A tryptophan, the only aromatic residue at the site, lay on a strand of our target, a lipoyl-binding domain-containing protein from Planctomycetaceae.

The target's sequence was: MATPILVPPVNSSPQPLKVSLWLTHAGESVATGDRVVELLIPGVTFDVEAPCAGTIISCECQPGMEVTTGMILGWIEPLDSETVSDWNTED

The starting design, a helical minibinder of 66 residues, was: SPEEEEYLREIARMGVRMDFEEGMSSEEIRQNIPNNIRAARAAGYAEESEIMREIYEEAIEEVRNQ

Predicted structure:
């Protein structure tokens, strides 16, 4: 199932953040921790990281959009669960 | 589908927990709901998106009561 990219906790005053830009695009492969979106907090910037490895499916936000912690910015299709050729269906 | 519905419930709980830990009020958290419905519909969760407001309201009450 697709994995959401969420606006994470930002440890700042509870003001709306703004999307600066997507650092990736739909169809791009990413690894866990890769930077995918830059957000603006008054006076600073902050990069949102990919929650998992996979392919960016969709970008659900645009530059200038106001966002808050917990909003879905986009979606990642996770790598196939490593079809580790485990024919025995054991862990 | 039931599996996708439960997945969205888990996403909602995770997001709402983060929001309360960040110090957001229930009203501020609710402002996320329209965007997240739109995002879920775009990802192919069209049927599940119809109940996402209820899912988030349940998550808000559940986390708040913890």
């Amino acid at each position: 199932m697709a994995t959401p990219i969420l606006v994470p906790p930002v440890n700042s005053s509870p003001q709306p953040l703004k999307v600066s830009l997507w650092l990736t695009h739909a169809g791009e492969s990413v690894a866990t921790g890769d930077r995918v979106v830059e957000l603006l907090i008054p006076g600073v910037t902050f990069d949102v990281e990919a929650p998992c490895a996979g392919t960016i499916i969709s970008c659900e936000c645009q530059p200038g959009m106001e966002v808050t912690t917990g909003m879905i910015l986009g979606w990642i299709e996770p790598l196939d669960s490593e079809t580790v050729s485990d024919w025995n269906t054991e862990d | 589908s039931p599996e996708e519905e439960e997945y969205l419930r888990e996403i909602a709980r995770m997001g709402v927990r983060m929001d309360f830990e960040e110090g957001m009020s229930s009203e501020e958290i609710r402002q996320n709901i329209p965007n997240n419905i739109r995002a879920a519909r775009a990802a192919g969760y069209a049927e599940e998106s119809e109940i996402m407001r209820e899912i988030y309201e349940e998550a808000i009450e559940e986390v708040r009561n913890q």

Every structure and outcome here came from computation, with no assay behind it. At the outset, the binder's first helix ran along the target's N-terminal stretch, its second lay against the target loop from Thr68 to Ile72, and both touched that tryptophan, Trp75. Each step edited the running best, initially the starting design.

We began with I11T, M18S and M24R, and in that event predicted affinity decreased sharply. On the first helix, Ile11 had rested on the target's Pro4 and Trp75, and Met18 on its Leu6, Pro9 and Thr69. The binder's loop residue Met24 had only grazed that threonine. No reliable pose emerged, plausibly because small polar side chains could not cover those hydrophobic surfaces.

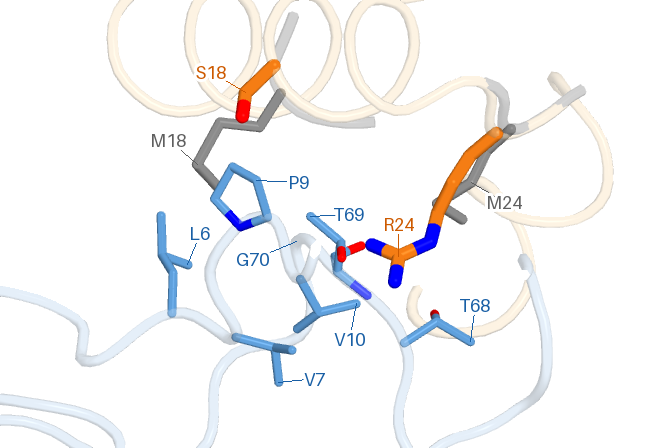
M18S and M24R are overlaid on the earlier pose near target Leu6, Pro9 and Thr69, with old side chains gray, new ones orange and target residues blue. Dashes in these pictures mark polar contacts in a single prediction; only those that persist from model to model count as bonds in the text.

Next came E22Q with E28F, and this variant's predicted affinity stayed about level with the running best. Binder Gln22 kept the glutamate's hydrogen bond to the target's Val10 backbone and traded one at Asn11 for one at Thr69. On the second helix, Phe28 newly reached target Thr68, without evident benefit. Neither edit was kept.

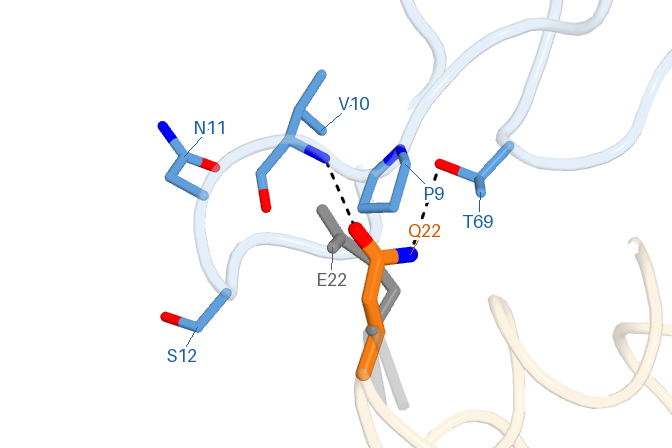
E22Q is shown beside target Pro9, Val10, Asn11 and Thr69.

Relative to the running best, the step combining N35F, Y45F and A46E was predicted to bind better. On the second helix, Asn35 had touched target Met71 and bonded to the Ile72 backbone. Phenylalanine gave up that bond but spread across the target's Glu60, Met65, Met71 and Ile72, and methionines make good partners for an aromatic ring. In a binder loop, Phe45 stayed on target Trp75 while losing the tyrosine's bond to Ala2; binder Glu46 made no lasting contact. I suspected the ring at 35 helped most, but all three edits went forward together.

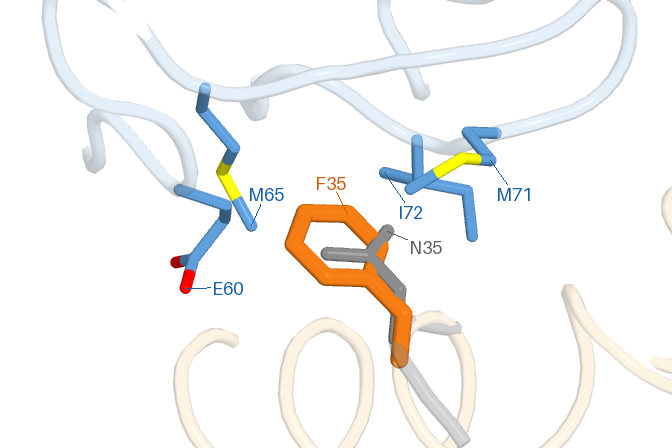
N35F is shown among target Glu60, Met65, Met71 and Ile72.

If I had to sum up the prediction for N32M, F35L and A40Q, it would be "far worse." Binder Asn32 had hydrogen-bonded to target Thr68 and Thr69, Phe35 had covered the methionine patch, and Ala40 had just brushed target Trp75. Losing the ring or crowding position 40 might have been responsible, but there was no dependable pose to inspect.

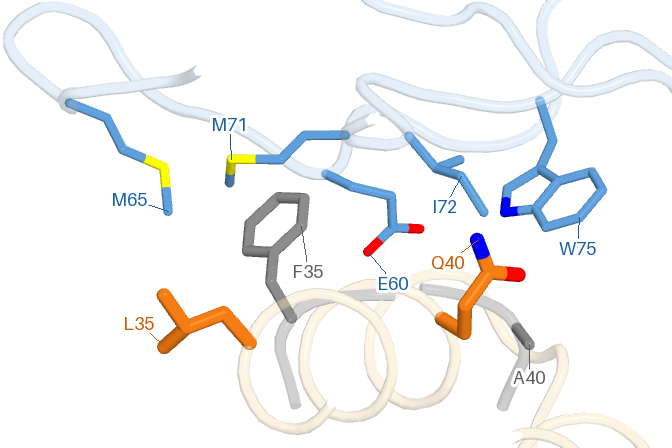
A40Q and F35L are overlaid on the earlier pose near target Met65, Met71 and Trp75.

With E22A and F35N in place, modelled binding fell. Alanine at binder position 22 could not make the glutamate's bonds to the backbone of target Val10 and Ser12. Binder Asn35 recovered its bond to target Ile72 but covered only Met71. Either loss could have mattered.

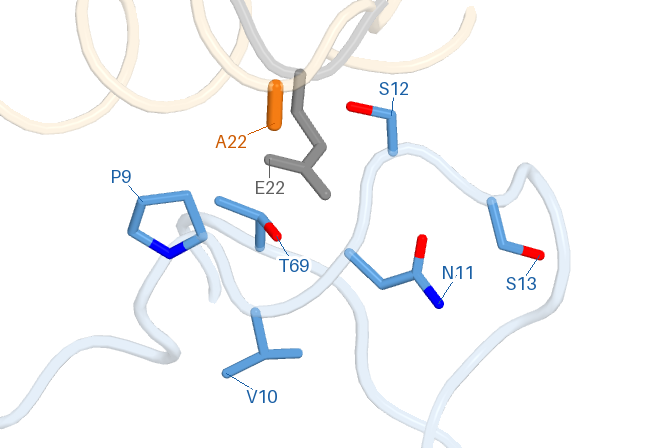
E22A is shown near target Pro9, Val10, Ser12 and Thr69.

We then tried N36F with A39H; binding dropped steeply, per the model, and the binder could not be placed with confidence. Its Asn36 had bonded to the backbone of target Gly70 and Ile72, which a phenylalanine side chain cannot do. Its Ala39 had sat against target Glu60 and Ile72, with a backbone bond to Trp75, perhaps leaving little room for a ring.

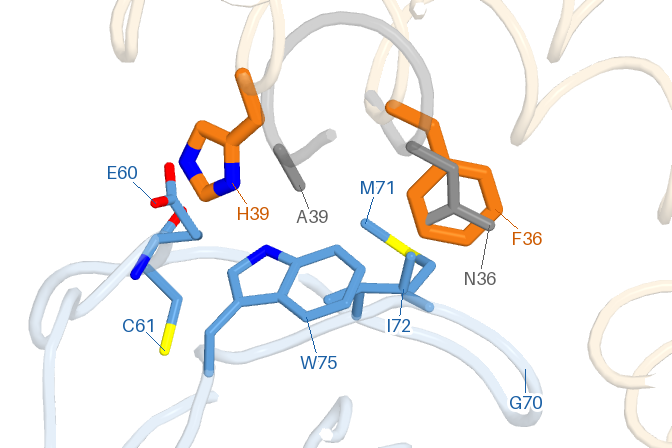
N36F and A39H are overlaid on the earlier pose near target Glu60, Gly70, Ile72 and Trp75.

In the case of Y7F with N36Q, expected affinity decreased greatly. Removing the hydroxyl at binder position 7 removed the bond to the target's Ala2 backbone. Binder Gln36, just one methylene longer than asparagine, held target Ile72 but let go of Gly70, as did binder Asp19. These conservative edits suggested that the backbone bonds needed precise geometry.

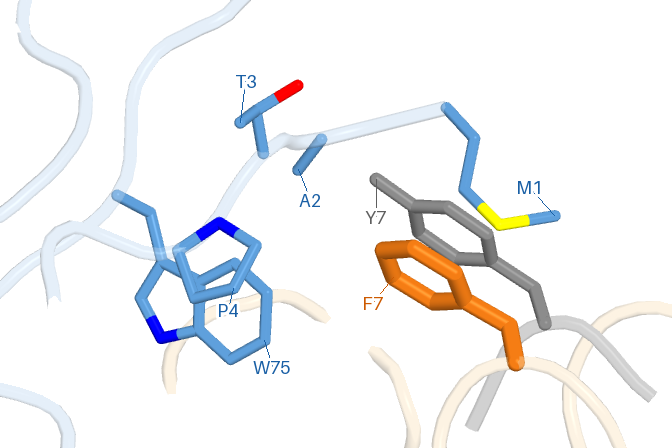
Y7F is shown beside target Met1, Ala2 and Pro4.

For the variant carrying Y7K, D19Q and F35N, computed affinity sank far below the running best. Binder Lys7 found no stable partner, Gln19 bonded to target Thr69 instead of Gly70, and Asn35 touched only target Met71. With contacts lost on both helices, the blame could not be assigned to one edit.

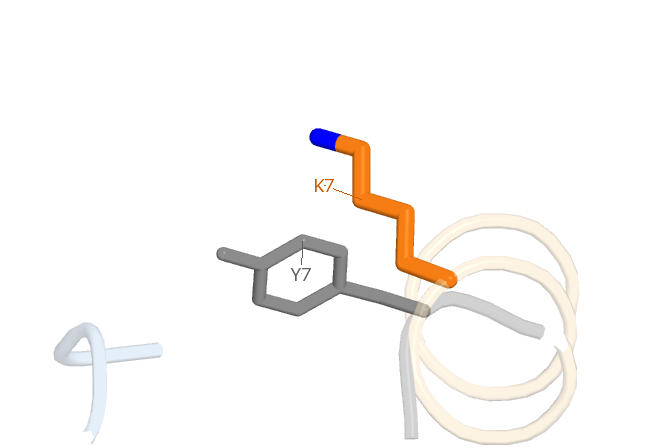
Y7K is shown with the old binder overlaid on the new pose and no target residue near enough to draw.

Compared with the running best, E22F, F35T and N36T together were predicted to bind much worse, and gave no trustworthy pose. The edits replaced two side chains that had bonded to target backbone, along with the ring on the methionines. Threonine, short and branched, was probably a poor substitute on the second helix.

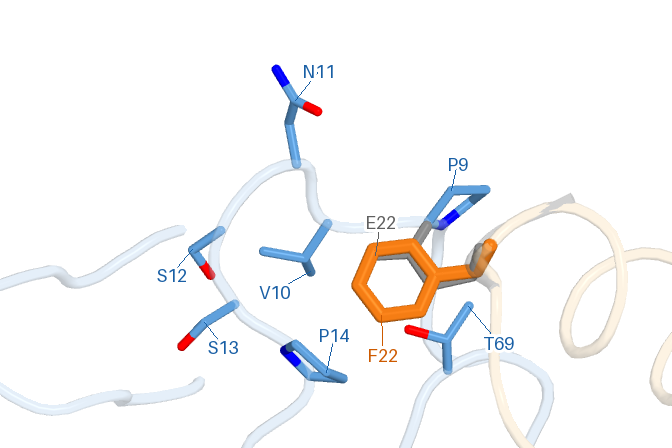
E22F is shown near target Pro9, Val10, Asn11 and Ser12.

My short verdict on Y7L, D19L and A39M, as computed, would be "much worse." Neither leucine side chain could hydrogen-bond, so the links they replaced, to target Ala2 and Gly70, disappeared. Binder Met39 still touched target Glu60 and Ile72 but lost the backbone bond to Trp75, while binder Phe35 came off Glu60. The extra bulk may have nudged the helix away.

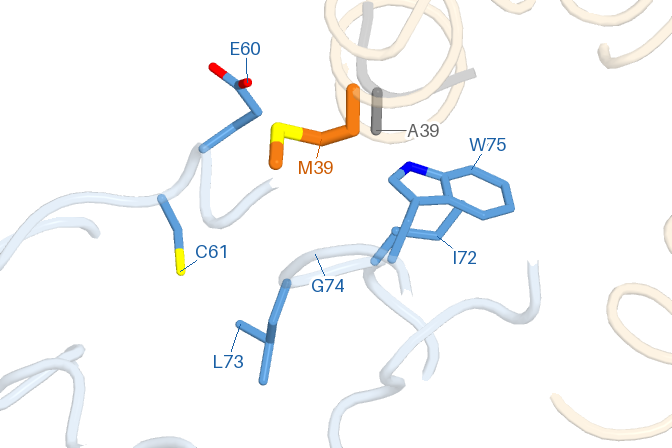
A39M is shown among target Glu60, Ile72 and Trp75.

Once Y7H and M18L were in place, predicted binding rose. Binder His7 preserved the bond to the target's Ala2 backbone that phenylalanine, lysine and leucine had all lost. Binder Leu18 covered target Leu6 and Pro9 as methionine had, perhaps with less flexibility to give up. Elsewhere, binder Met24 settled onto target Thr69. The contacts did not clearly explain the gain, and both edits were kept.

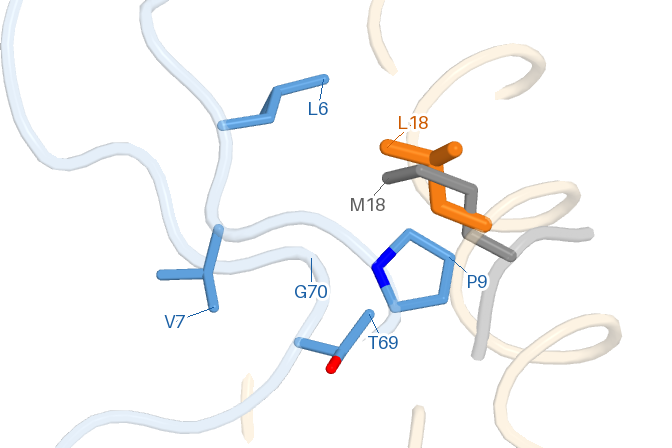
M18L is shown beside target Leu6, Val7 and Pro9.

We tried E22A with N36D next; binding dropped heavily, according to the model, leaving no convincing pose. E22A had appeared earlier in a variant that still docked, so my suspicion fell on N36D. Aspartate has asparagine's shape but lacks its hydrogen-bond donor, and would bring a negative charge toward the backbone of target Gly70 and Ile72.

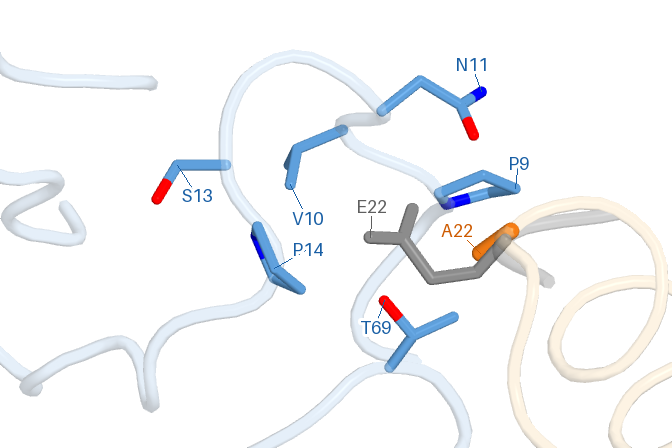
E22A is overlaid on the earlier pose near target Pro9, Val10 and Asn11.

Given E3R and D19S, affinity was expected to increase. Binder position 3 only skimmed target Met1 before and after, while Ser19 bonded to the backbone of target Thr69 rather than Gly70. A small neutral side chain may have fitted that loop better, or shedding negative charge may have suited this acidic target. Both edits joined the running best.

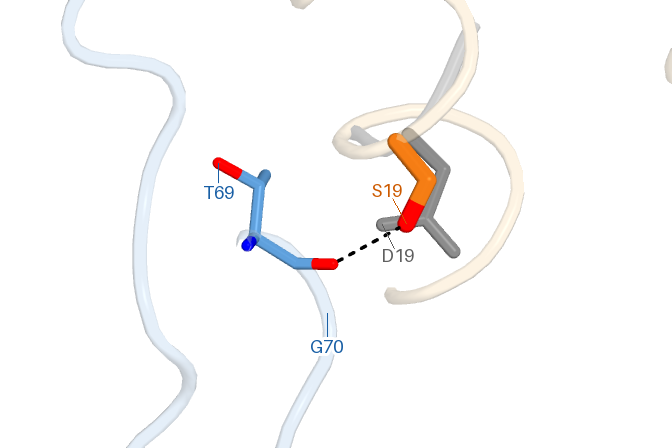
D19S is shown beside target Thr69 and Gly70.

The variant with S19T, M24Q and N32L stayed roughly level with the running best in modelled affinity. Binder Thr19 kept serine's bond, and Gln24 left target Thr69 to bond with Ser13. Binder Leu32 surrendered asparagine's hydrogen bonds but lay against target Gly70 and Met71, which may have compensated. None was carried forward.

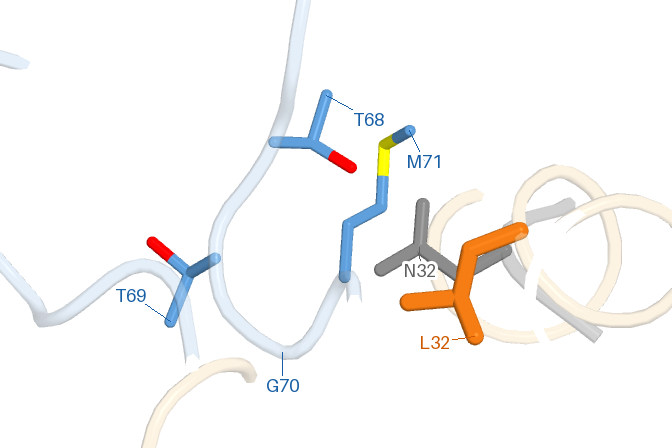
N32L is shown near target Thr68, Thr69, Gly70 and Met71.

Against the running best, N32L with F45T was predicted to bind about the same, and was also set aside. Binder Leu32 again exchanged hydrogen bonds for nonpolar contact, here with target Thr68, Gly70 and Met71. Binder Thr45 lost touch with target Trp75, suggesting that the ring at 45 was dispensable, unless the leucine masked its loss.

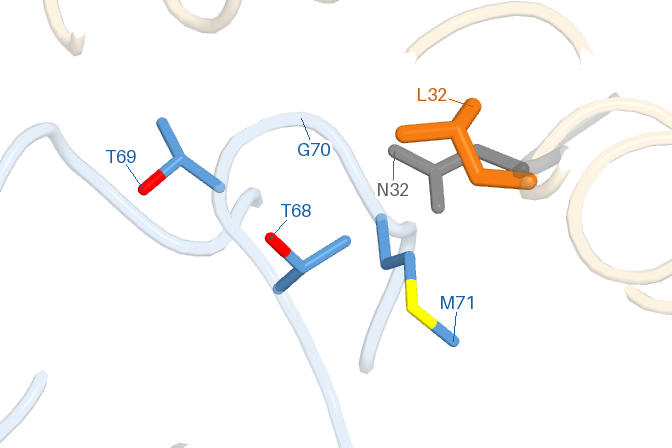
N32L is shown against the target loop from Thr68 to Met71.

Summing up G15H with F35H, the prediction was "far worse." Binder His15 gained bonds to the backbone of target Thr69 and Gly70, where glycine had made hardly any contact. Binder His35 bonded to target Ile72 and kept Met71, but abandoned Glu60 and Met65. The new bonds apparently could not pay for lost packing, or for added bulk at position 15.

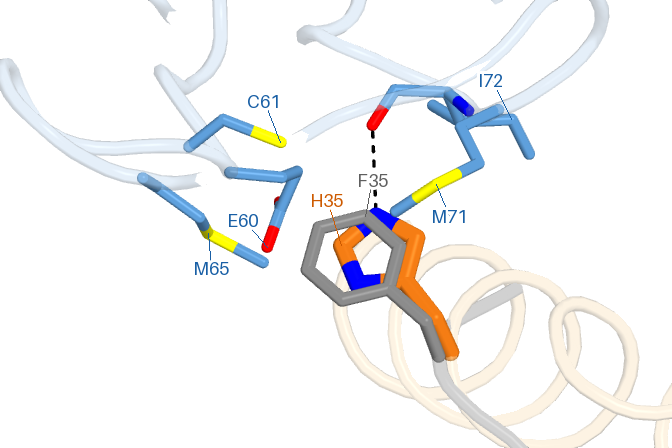
F35H is shown among target Glu60, Met65, Met71 and Ile72.

The overall best therefore carried E3R, Y7H, M18L, D19S, N35F, Y45F and A46E. It had a confidently modelled interface and was predicted to bind far better than the start.

Its sequence was: SPREEEHLREIARMGVRLSFEEGMSSEEIRQNIPFNIRAARAAGFEEESEIMREIYEEAIEEVRNQ

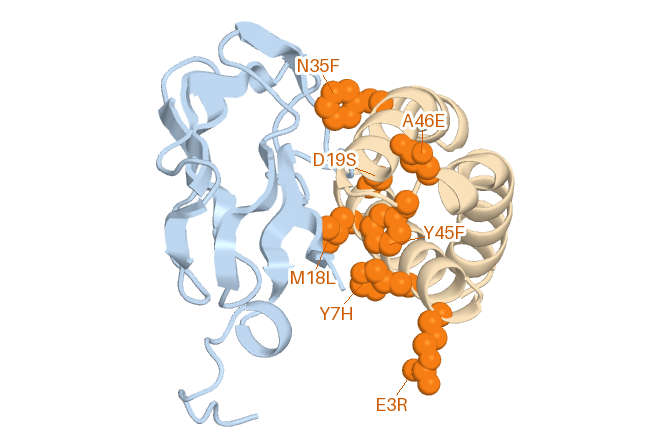
The whole final complex is shown with the target pale blue, the binder pale orange and side chains that differ from the start as orange spheres.

So what did this target want? Edits always came in groups, so these lessons were inferences. On the binder's second helix, the predictions favored Phe35 over the target's methionines, Asn36 bonding to the backbone of target Gly70 and Ile72, and a small Ala39 beside target Trp75. On the first helix, they favored a hydrogen-bonding ring at 7, hydrophobic side chains at 11 and 18, a small hydroxyl-bearing residue at 19, and glutamate or glutamine at 22 to reach the target's Val10 backbone. Binder positions 32 and 45 looked more forgiving. The predictions argued against replacing the binder's Asn36 even conservatively, putting smaller or polar residues at 35, adding bulk at 15, 19, 39 or 40, or giving up the bond from position 7 to the target's backbone.